Our target is a C-type lectin domain-containing protein from Panagrolaimus sp. JU765, possibly just one domain of it: MFAGGSAFNFNSAQEICQKQNANVVSIHNEAENTIVGKLTTLEQGFKSHIVGVWIGLTYSNGAWNWTDGTTFNYQAWGDQDPDNVDRQKCVVFYPDGASDDDYDNYIMQWDTSTCTDNFLRVVCKKDSKSVPISEKP

Our starting binder is a nanobody: QVQLQESGGGLVQAGGSLRLSCAASGIISEDYRTAWYRQTPGKQRERIAIIFPLDYTLYVDSVKGRFTISRDDAKNTMYLQMNSLIPEDTAVYYCNLKQNIDGRIRSFWGRGTQVTVSS

Computed backbone of the complex, before any changes:
Amino acid sequence: MFAGGSAFNFNSAQEICQKQNANVVSIHNEAENTIVGKLTTLEQGFKSHIVGVWIGLTYSNGAWNWTDGTTFNYQAWGDQDPDNVDRQKCVVFYPDGASDDDYDNYIMQWDTSTCTDNFLRVVCKKDSKSVPISEKP
Amino acid sequence: QVQLQESGGGLVQAGGSLRLSCAASGIISEDYRTAWYRQTPGKQRERIAIIFPLDYTLYVDSVKGRFTISRDDAKNTMYLQMNSLIPEDTAVYYCNLKQNIDGRIRSFWGRGTQVTVSS
């Protein structure tokens, strides 16, 4: 996991992971989704939407694709996602939720985002074994 | 569809303990998430404890060390052990189950059980 001093867009998230010889994380089941959440939770509930976490899912050629080339075989959308794929072609993971409404706040779920939006964190995954790589902020 | 039914609520003296149970029926995936919420009149429901796959648990500060969430997958039953109760714990307690259905995380709710802590 990487956290910068300021928020960054998806292209910067990819560059961060590439500097570590890694890819932005792909997620293939509920256990992997939970591991990403454990690595990234602030354990204090929702703080701000920009504390969301870039994951390596992008929309291109009419389909969702992991940027590491692995098979898209698992999804963890909130009730109303994915939407707006004409504009929102990147994806953010919310370990602590996307709002202060605990009733239904996307905790440990995905939401679409524009690839030029800015978030504080990214998770990188290295090599052919799906091993999360984290780096404290 | 999943149906949830809470039990174990009631009146208890401050310093006492209660164990809430939540029985689930219907089709439940192996990798479900479950939580306990509570609500006092005029306030929004508050998630106080949640358990994710791999037994990863989170608590709000007000209940840490006093409350324990657990589950028994063989019985499709979730629990909240509440120790060292204080009057501020008085609320309606709801269990919540979330599971991935067709790529979306769907919530299911129980009807709630009243917990009243007297001084």
């Amino acid at each position: 996991m990487f956290a910068g001093g300021s928020a960054f867009n998806f292209n910067s998230a990819q560059e961060i992971c590439q500097k570590q010889n890694a890819n932005v994380v792909s997620i293939h089941n509920e256990a992997e989704n939970t591991i990403v959440g454990k690595l990234t939770t602030l354990e204090q509930g929702f703080k701000s939407h920009i504390v969301g976490v870039w994951i390596g899912l992008t929309y291109s050629n009419g389909a969702w694709n992991w940027t590491d080339g692995t098979t898209f075989n698992y999804q963890a959308w909130g009730d109303q996602d994915p939407d707006n794929v004409d504009r929102q072609k990147c994806v953010v993971f919310y370990p602590d939720g996307a709002s202060d409404d605990d009733y239904d706040n996307y905790i440990m779920q995905w939401d679409t985002s524009t690839c030029t939006d800015n978030f504080l964190r990214v998770v990188c995954k290295k090599d052919s074994k799906s091993v999360p790589i984290s780096e404290k902020p | 569809q999943v149906q949830l039914q809470e039990s174990g609520g009631g009146l208890v003296q401050a310093g006492g303990s209660l164990r809430l149970s939540c029985a689930a029926s219907g089709i439940i995936s192996e990798d479900y998430r479950t939580a306990w919420y509570r609500q006092t009149p005029g306030k929004q429901r508050e998630r106080i404890a949640i358990i994710f796959p791999l037994d990863y648990t989170l608590y709000v500060d007000s209940v840490k060390g006093r409350f324990t969430i657990s589950r028994d997958d063989a019985k499709n039953t979730m629990y909240l052990q509440m120790n060292s109760l204080i009057p501020e714990d008085t609320a309606v307690y709801y269990c919540n189950l979330k599971q991935n259905i067709d790529g979306r995380i769907r919530s299911f709710w129980g009807r709630g059980t009243q917990v009243t802590v007297s001084s």

The site spans a target helix around E30 to K38, a mostly loop stretch from Y74 to P82, and a segment from Y103 to Q109. Numbering runs sequentially along each chain, not by an antibody scheme. Every structure and outcome here is computed, and nothing is measured. The baseline is always the best design so far.

## Position 31

Relative to the starting design, D31→G in CDR1 is predicted to bind better. The aspartate rests against target E30, whereas glycine only grazes it. Removing one of two neighbouring negative charges plausibly relieves repulsion. G31 joins the baseline.

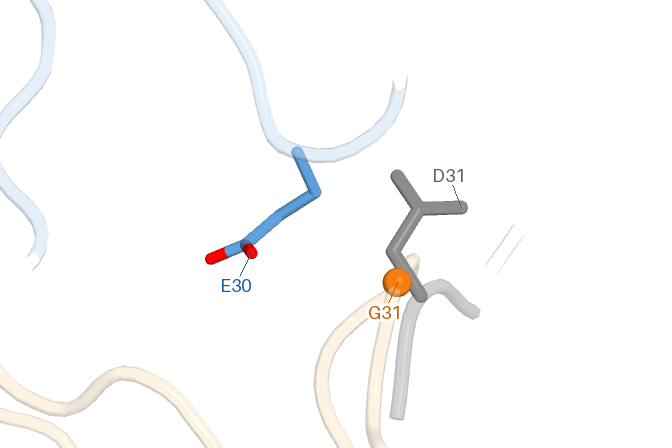
D31→G beside target E30, with the old side chain in gray, the new in orange and target residues in blue. Throughout, dashed lines are the polar contacts of just the one model drawn; the text follows the consensus of the predictions, so the two can differ.

## Position 56

Carrying Y56→K in CDR2, the nanobody is expected to be a far weaker binder than the baseline. The tyrosine lies against target T34 and K38; with lysine, the model cannot place the binder reliably. Losing a flat ring and adding positive charge near K38 could both hurt. We keep Y56.

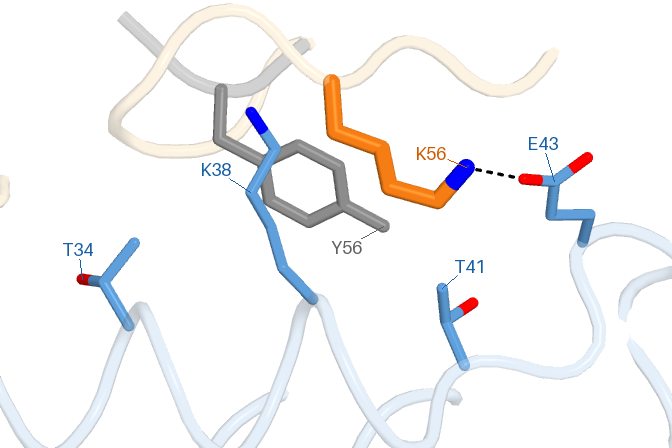
Y56→K with target T34, K38, T41 and E43.

## Positions 33 and 56

With R33→L in CDR1 and Y56→Q, we'd expect much weaker binding than the baseline's. Binder R33 forms a salt bridge with target E30, hydrogen-bonds to the backbone of I107 and M108, and leans on M108. Leucine cannot make those polar links, and glutamine lacks the ring at 56. No dependable pose emerges, so we cannot apportion blame. Neither swap stays.

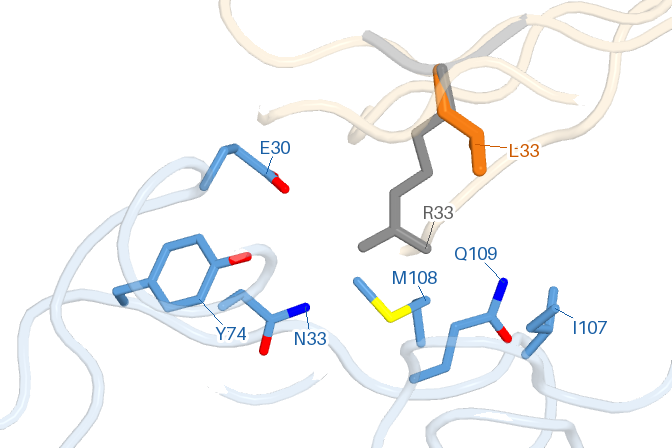
R33→L laid onto the baseline pose, with target E30, I107 and M108 among the residues drawn.

## Positions 33 and 104

Set R33→E plus R104→Y in CDR3 against the baseline, and the predicted advantage goes heavily to the baseline. Binder R104 touches target D79 and hydrogen-bonds to the backbone of D81. The variant's placement is uncertain, but glutamate at 33 would face target E30, turning attraction into repulsion. That is a suspicion, since both swaps arrive together. We drop them.

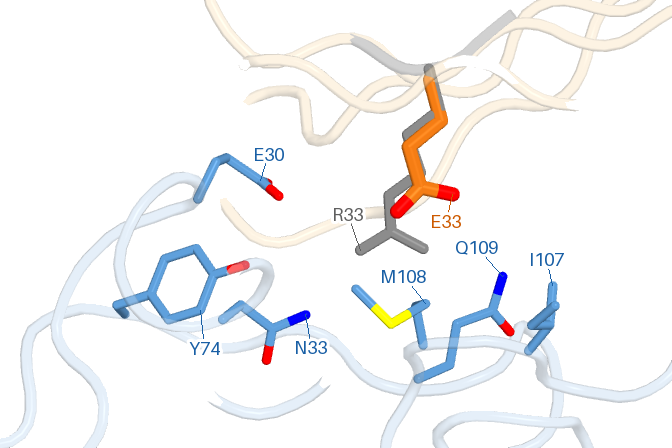
R33→E laid onto the baseline pose, near target E30, I107 and M108.

## Positions 52 and 104

Relative to the baseline, F52→L in CDR2 with R104→T is predicted to bind worse. Phenylalanine reaches target I107 and M108, leucine only M108. Threonine merely brushes the target's W77 to D81 stretch, without the hydrogen bond. Either shorter side chain may be responsible, and new contacts elsewhere do not appear to compensate. The baseline stands.

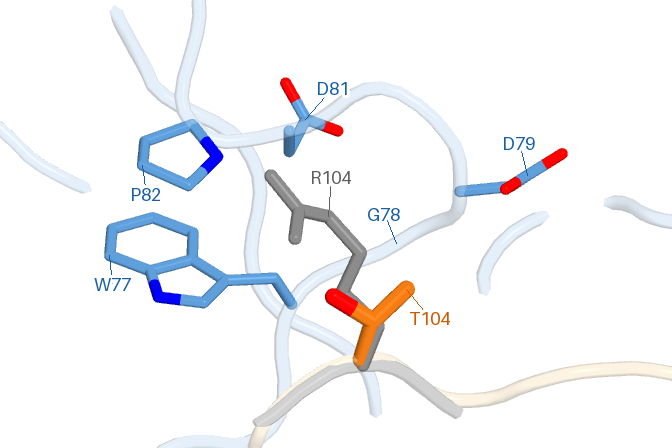
R104→T beside target W77, G78, D79, D81 and P82.

## Position 105

With I105→D in CDR3, we have a far weaker predicted binder than the baseline. Isoleucine nestles against target A76 and Q109 while its backbone hydrogen-bonds to that of W77. Aspartate instead brings negative charge close to target E30. The pose shifts, and binder R33 loses its hold on target I107 and M108. This spot seems to suit a nonpolar side chain, and I105 stays.

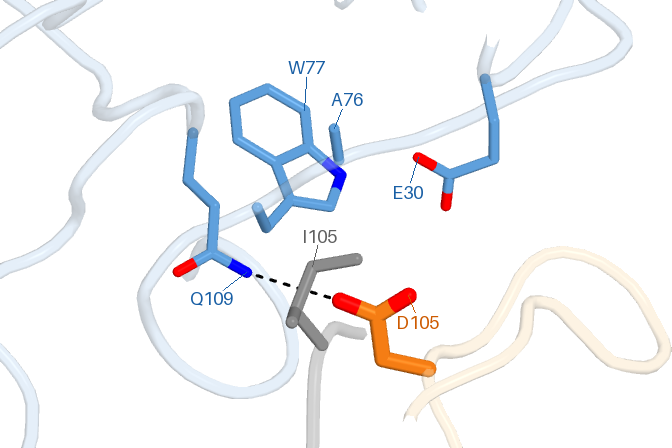
I105→D among target E30, A76, W77 and Q109.

## Positions 100 and 104

For the variant with N100→R and R104→K, both in CDR3, we'd expect weaker binding than the baseline's. Arginine keeps the asparagine's hydrogen bond to the backbone of target Q75 but loses the one to E30. Lysine gains a salt bridge with target D81. However, binder R33 loses its own bridge, and binder G103 and I105 lose their backbone bonds to target W77. That disruption may outweigh the new charge pair. We keep neither swap.

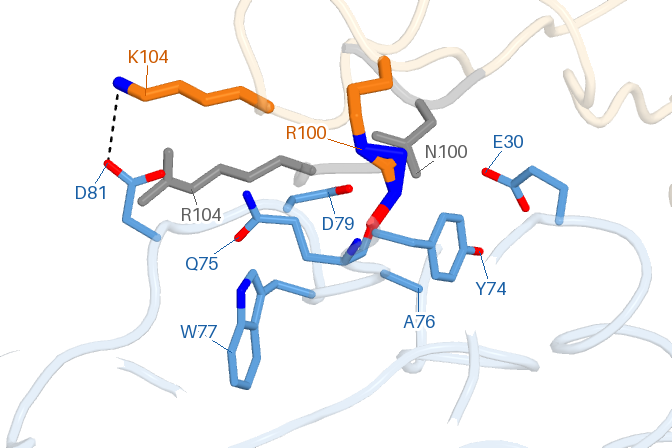
N100→R and R104→K with target E30, Q75, W77, D79 and D81.

## Positions 53 and 56

Between the baseline and P53→Q plus Y56→W in CDR2, the predicted advantage goes to the variant. Proline hardly reaches target E30 and T34, while glutamine settles against both. Tryptophan keeps the tyrosine's partners and adds target G37, T41 and M108. Broader coverage of the helix plausibly explains the gain, even as binder N100 loses its bond to target E30. The swaps share the credit and both enter the baseline.

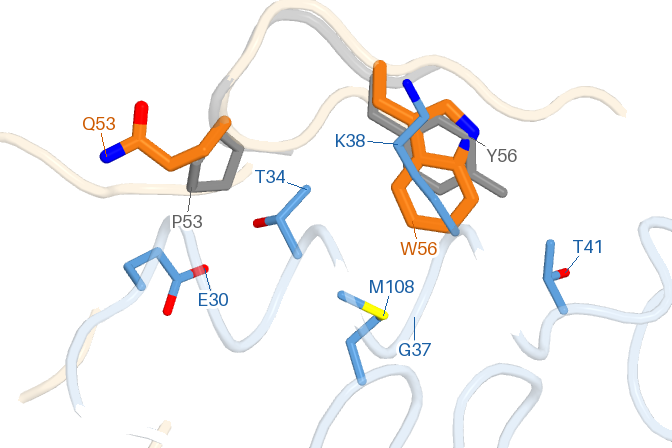
Y56→W and P53→Q against target E30, T34, G37, K38, T41 and M108.

## Positions 104 and 106

Relative to this new baseline, R104→V with R106→F in CDR3 is predicted to bind worse. Binder R104 now only skims the target, and valine finds contact with target W77. Phenylalanine still touches target D79 but cannot replace the salt bridge R106 makes there. That loss is a plausible cause, though not isolated here. Both arginines stay.

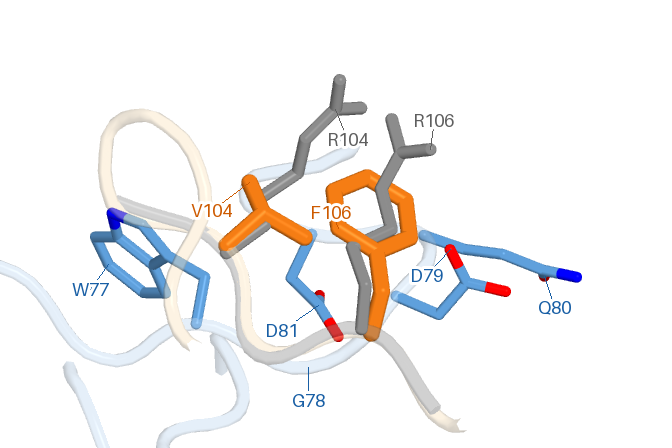
R104→V and R106→F along target W77 to D81.

## Position 33

Carrying R33→F, the nanobody is expected to bind about as well as the baseline. The ring keeps contact with target M108 while giving up the salt bridge and backbone hydrogen bonds. Meanwhile, binder N100 regains target E30 and binder K98 meets target I107, perhaps compensating. So arginine appears replaceable here, although the tie leaves it in the baseline.

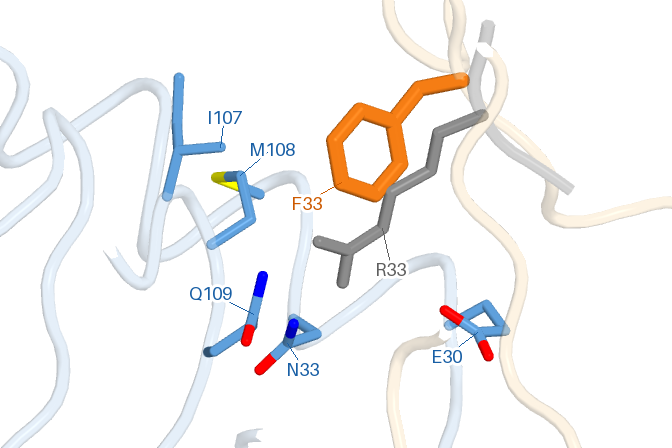
R33→F with target E30, N33, I107, M108 and Q109.

## Position 106

For R106→S, we'd expect weaker binding than the baseline's. Serine is short and uncharged, and makes no lasting contact where arginine pairs with target D79. This single swap supports the idea that the salt bridge matters. R106 stays.

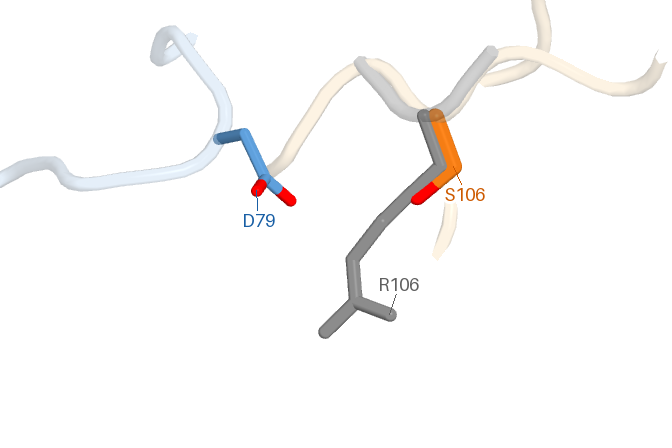
R106→S near target D79.

## Positions 106 and 107

Weigh R106→N plus S107→G in CDR3 against the baseline, and the prediction favors the baseline. The bridge to target D79 disappears again, as does the hydrogen bond from binder S107 to target D104. Neither replacement engages the target consistently. The missing bridge could be explanation enough, so the serine's worth remains unclear. We discard both swaps.

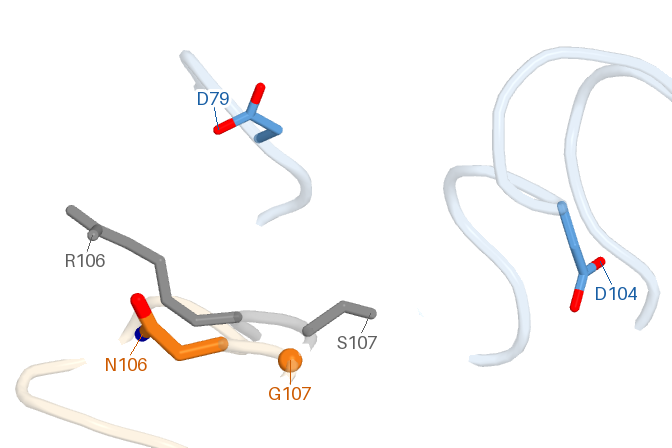
R106→N and S107→G with target D79 and D104.

## Positions 31 and 53

Relative to the baseline, G31→W with Q53→K is predicted to bind far worse. Tryptophan presses against target E30, and lysine touches E30 and T34 as glutamine does. Elsewhere, binder W56 loses target T34, and binder R47 loses target I107. Crowding is possible, but these contacts do not really explain so large a drop. The baseline is unchanged.

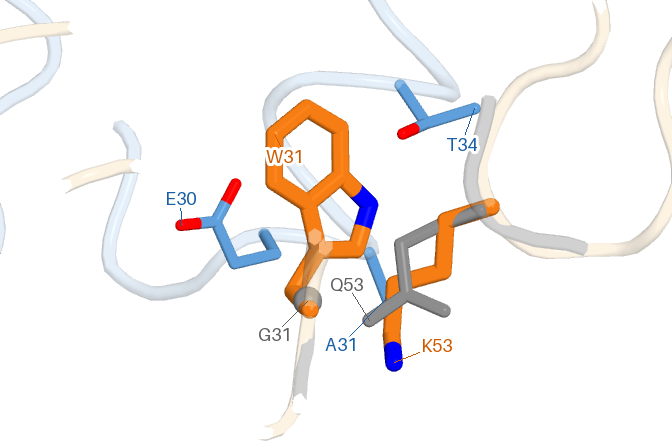
Q53→K and G31→W beside target E30, A31 and T34.

## Positions 33 and 53

Carrying R33→F and Q53→I, the nanobody is expected to be a stronger binder than the baseline. Phenylalanine again trades the arginine's polar links for contact with target M108 alone. Isoleucine adds target A31 to E30 and T34, and neighbouring binder L54 also settles onto A31 and T34. Since R33→F alone ties, the gain likely comes from isoleucine's nonpolar fit on the helix, at least alongside F33. Both swaps are carried forward.

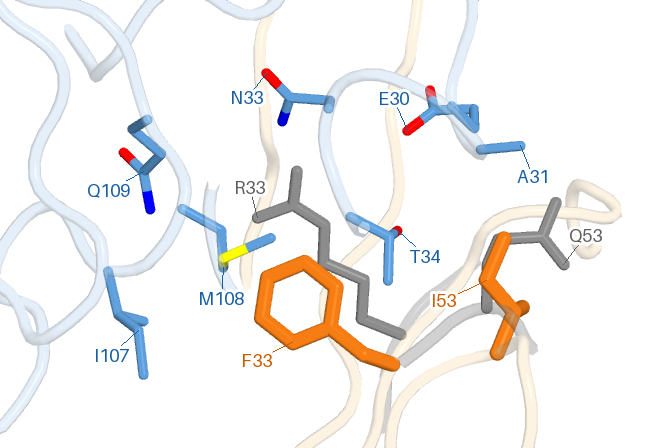
R33→F and Q53→I with target E30, A31, T34, I107 and M108.

## Positions 50 and 104

With I50→T in CDR2 and R104→Y, we'd expect binding on par with the baseline's. Threonine gives up a faint touch on target I107. Tyrosine keeps the hydrogen bond to the backbone of target D81 and lies against W77 and D81. Tolerating tyrosine here hints that R33→E drove the earlier collapse, though the background differs. The baseline stays.

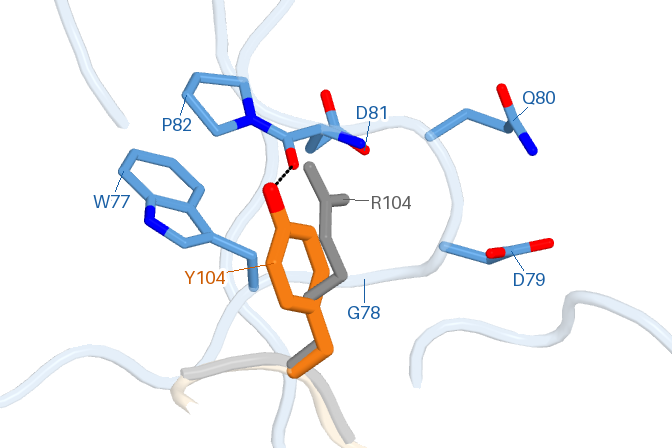
R104→Y beside target W77 to P82.

## What this target wants

The best design overall carries D31→G, R33→F, P53→I and Y56→W, and is predicted to bind far better than the start: QVQLQESGGGLVQAGGSLRLSCAASGIISEGYFTAWYRQTPGKQRERIAIIFILDWTLYVDSVKGRFTISRDDAKNTMYLQMNSLIPEDTAVYYCNLKQNIDGRIRSFWGRGTQVTVSS

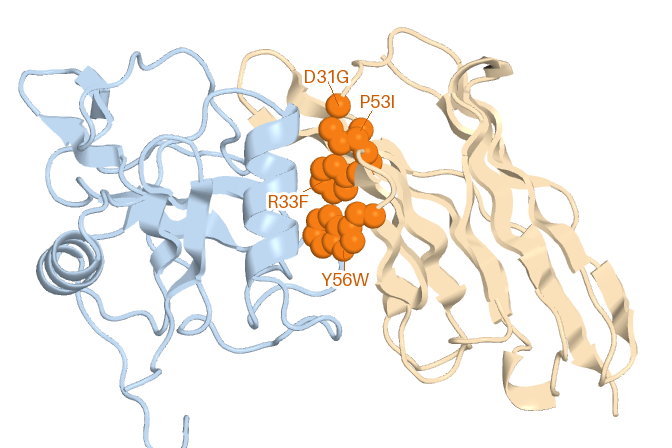
The whole final complex, target pale blue and binder pale orange, with side chains that differ from the start as orange spheres.

The predictions favor broad, largely nonpolar coverage of the target helix: isoleucine at binder 53, leucine at 54 and a large aromatic at 56. Binder F33 and F52 rest on target M108, although arginine also serves at 33. Framework Y37, R45 and W109 of the binder meet target Y103.

In CDR3, they favor nonpolar I105 against target A76 and Q109, backbone pairing of binder G103 and I105 with target W77, and arginine at 106 for target D79. Binder N100 links target E30 and Q75, while position 104 seems to accept arginine or tyrosine, both able to hydrogen-bond to target D81.

Above all, the predictions argue against acidic side chains near target E30, at binder 31, 105 and probably 33. They also disfavor lysine at binder 56 and losing the charge at 106. Glycine is the favored choice at binder 31, where bulk remains suspect.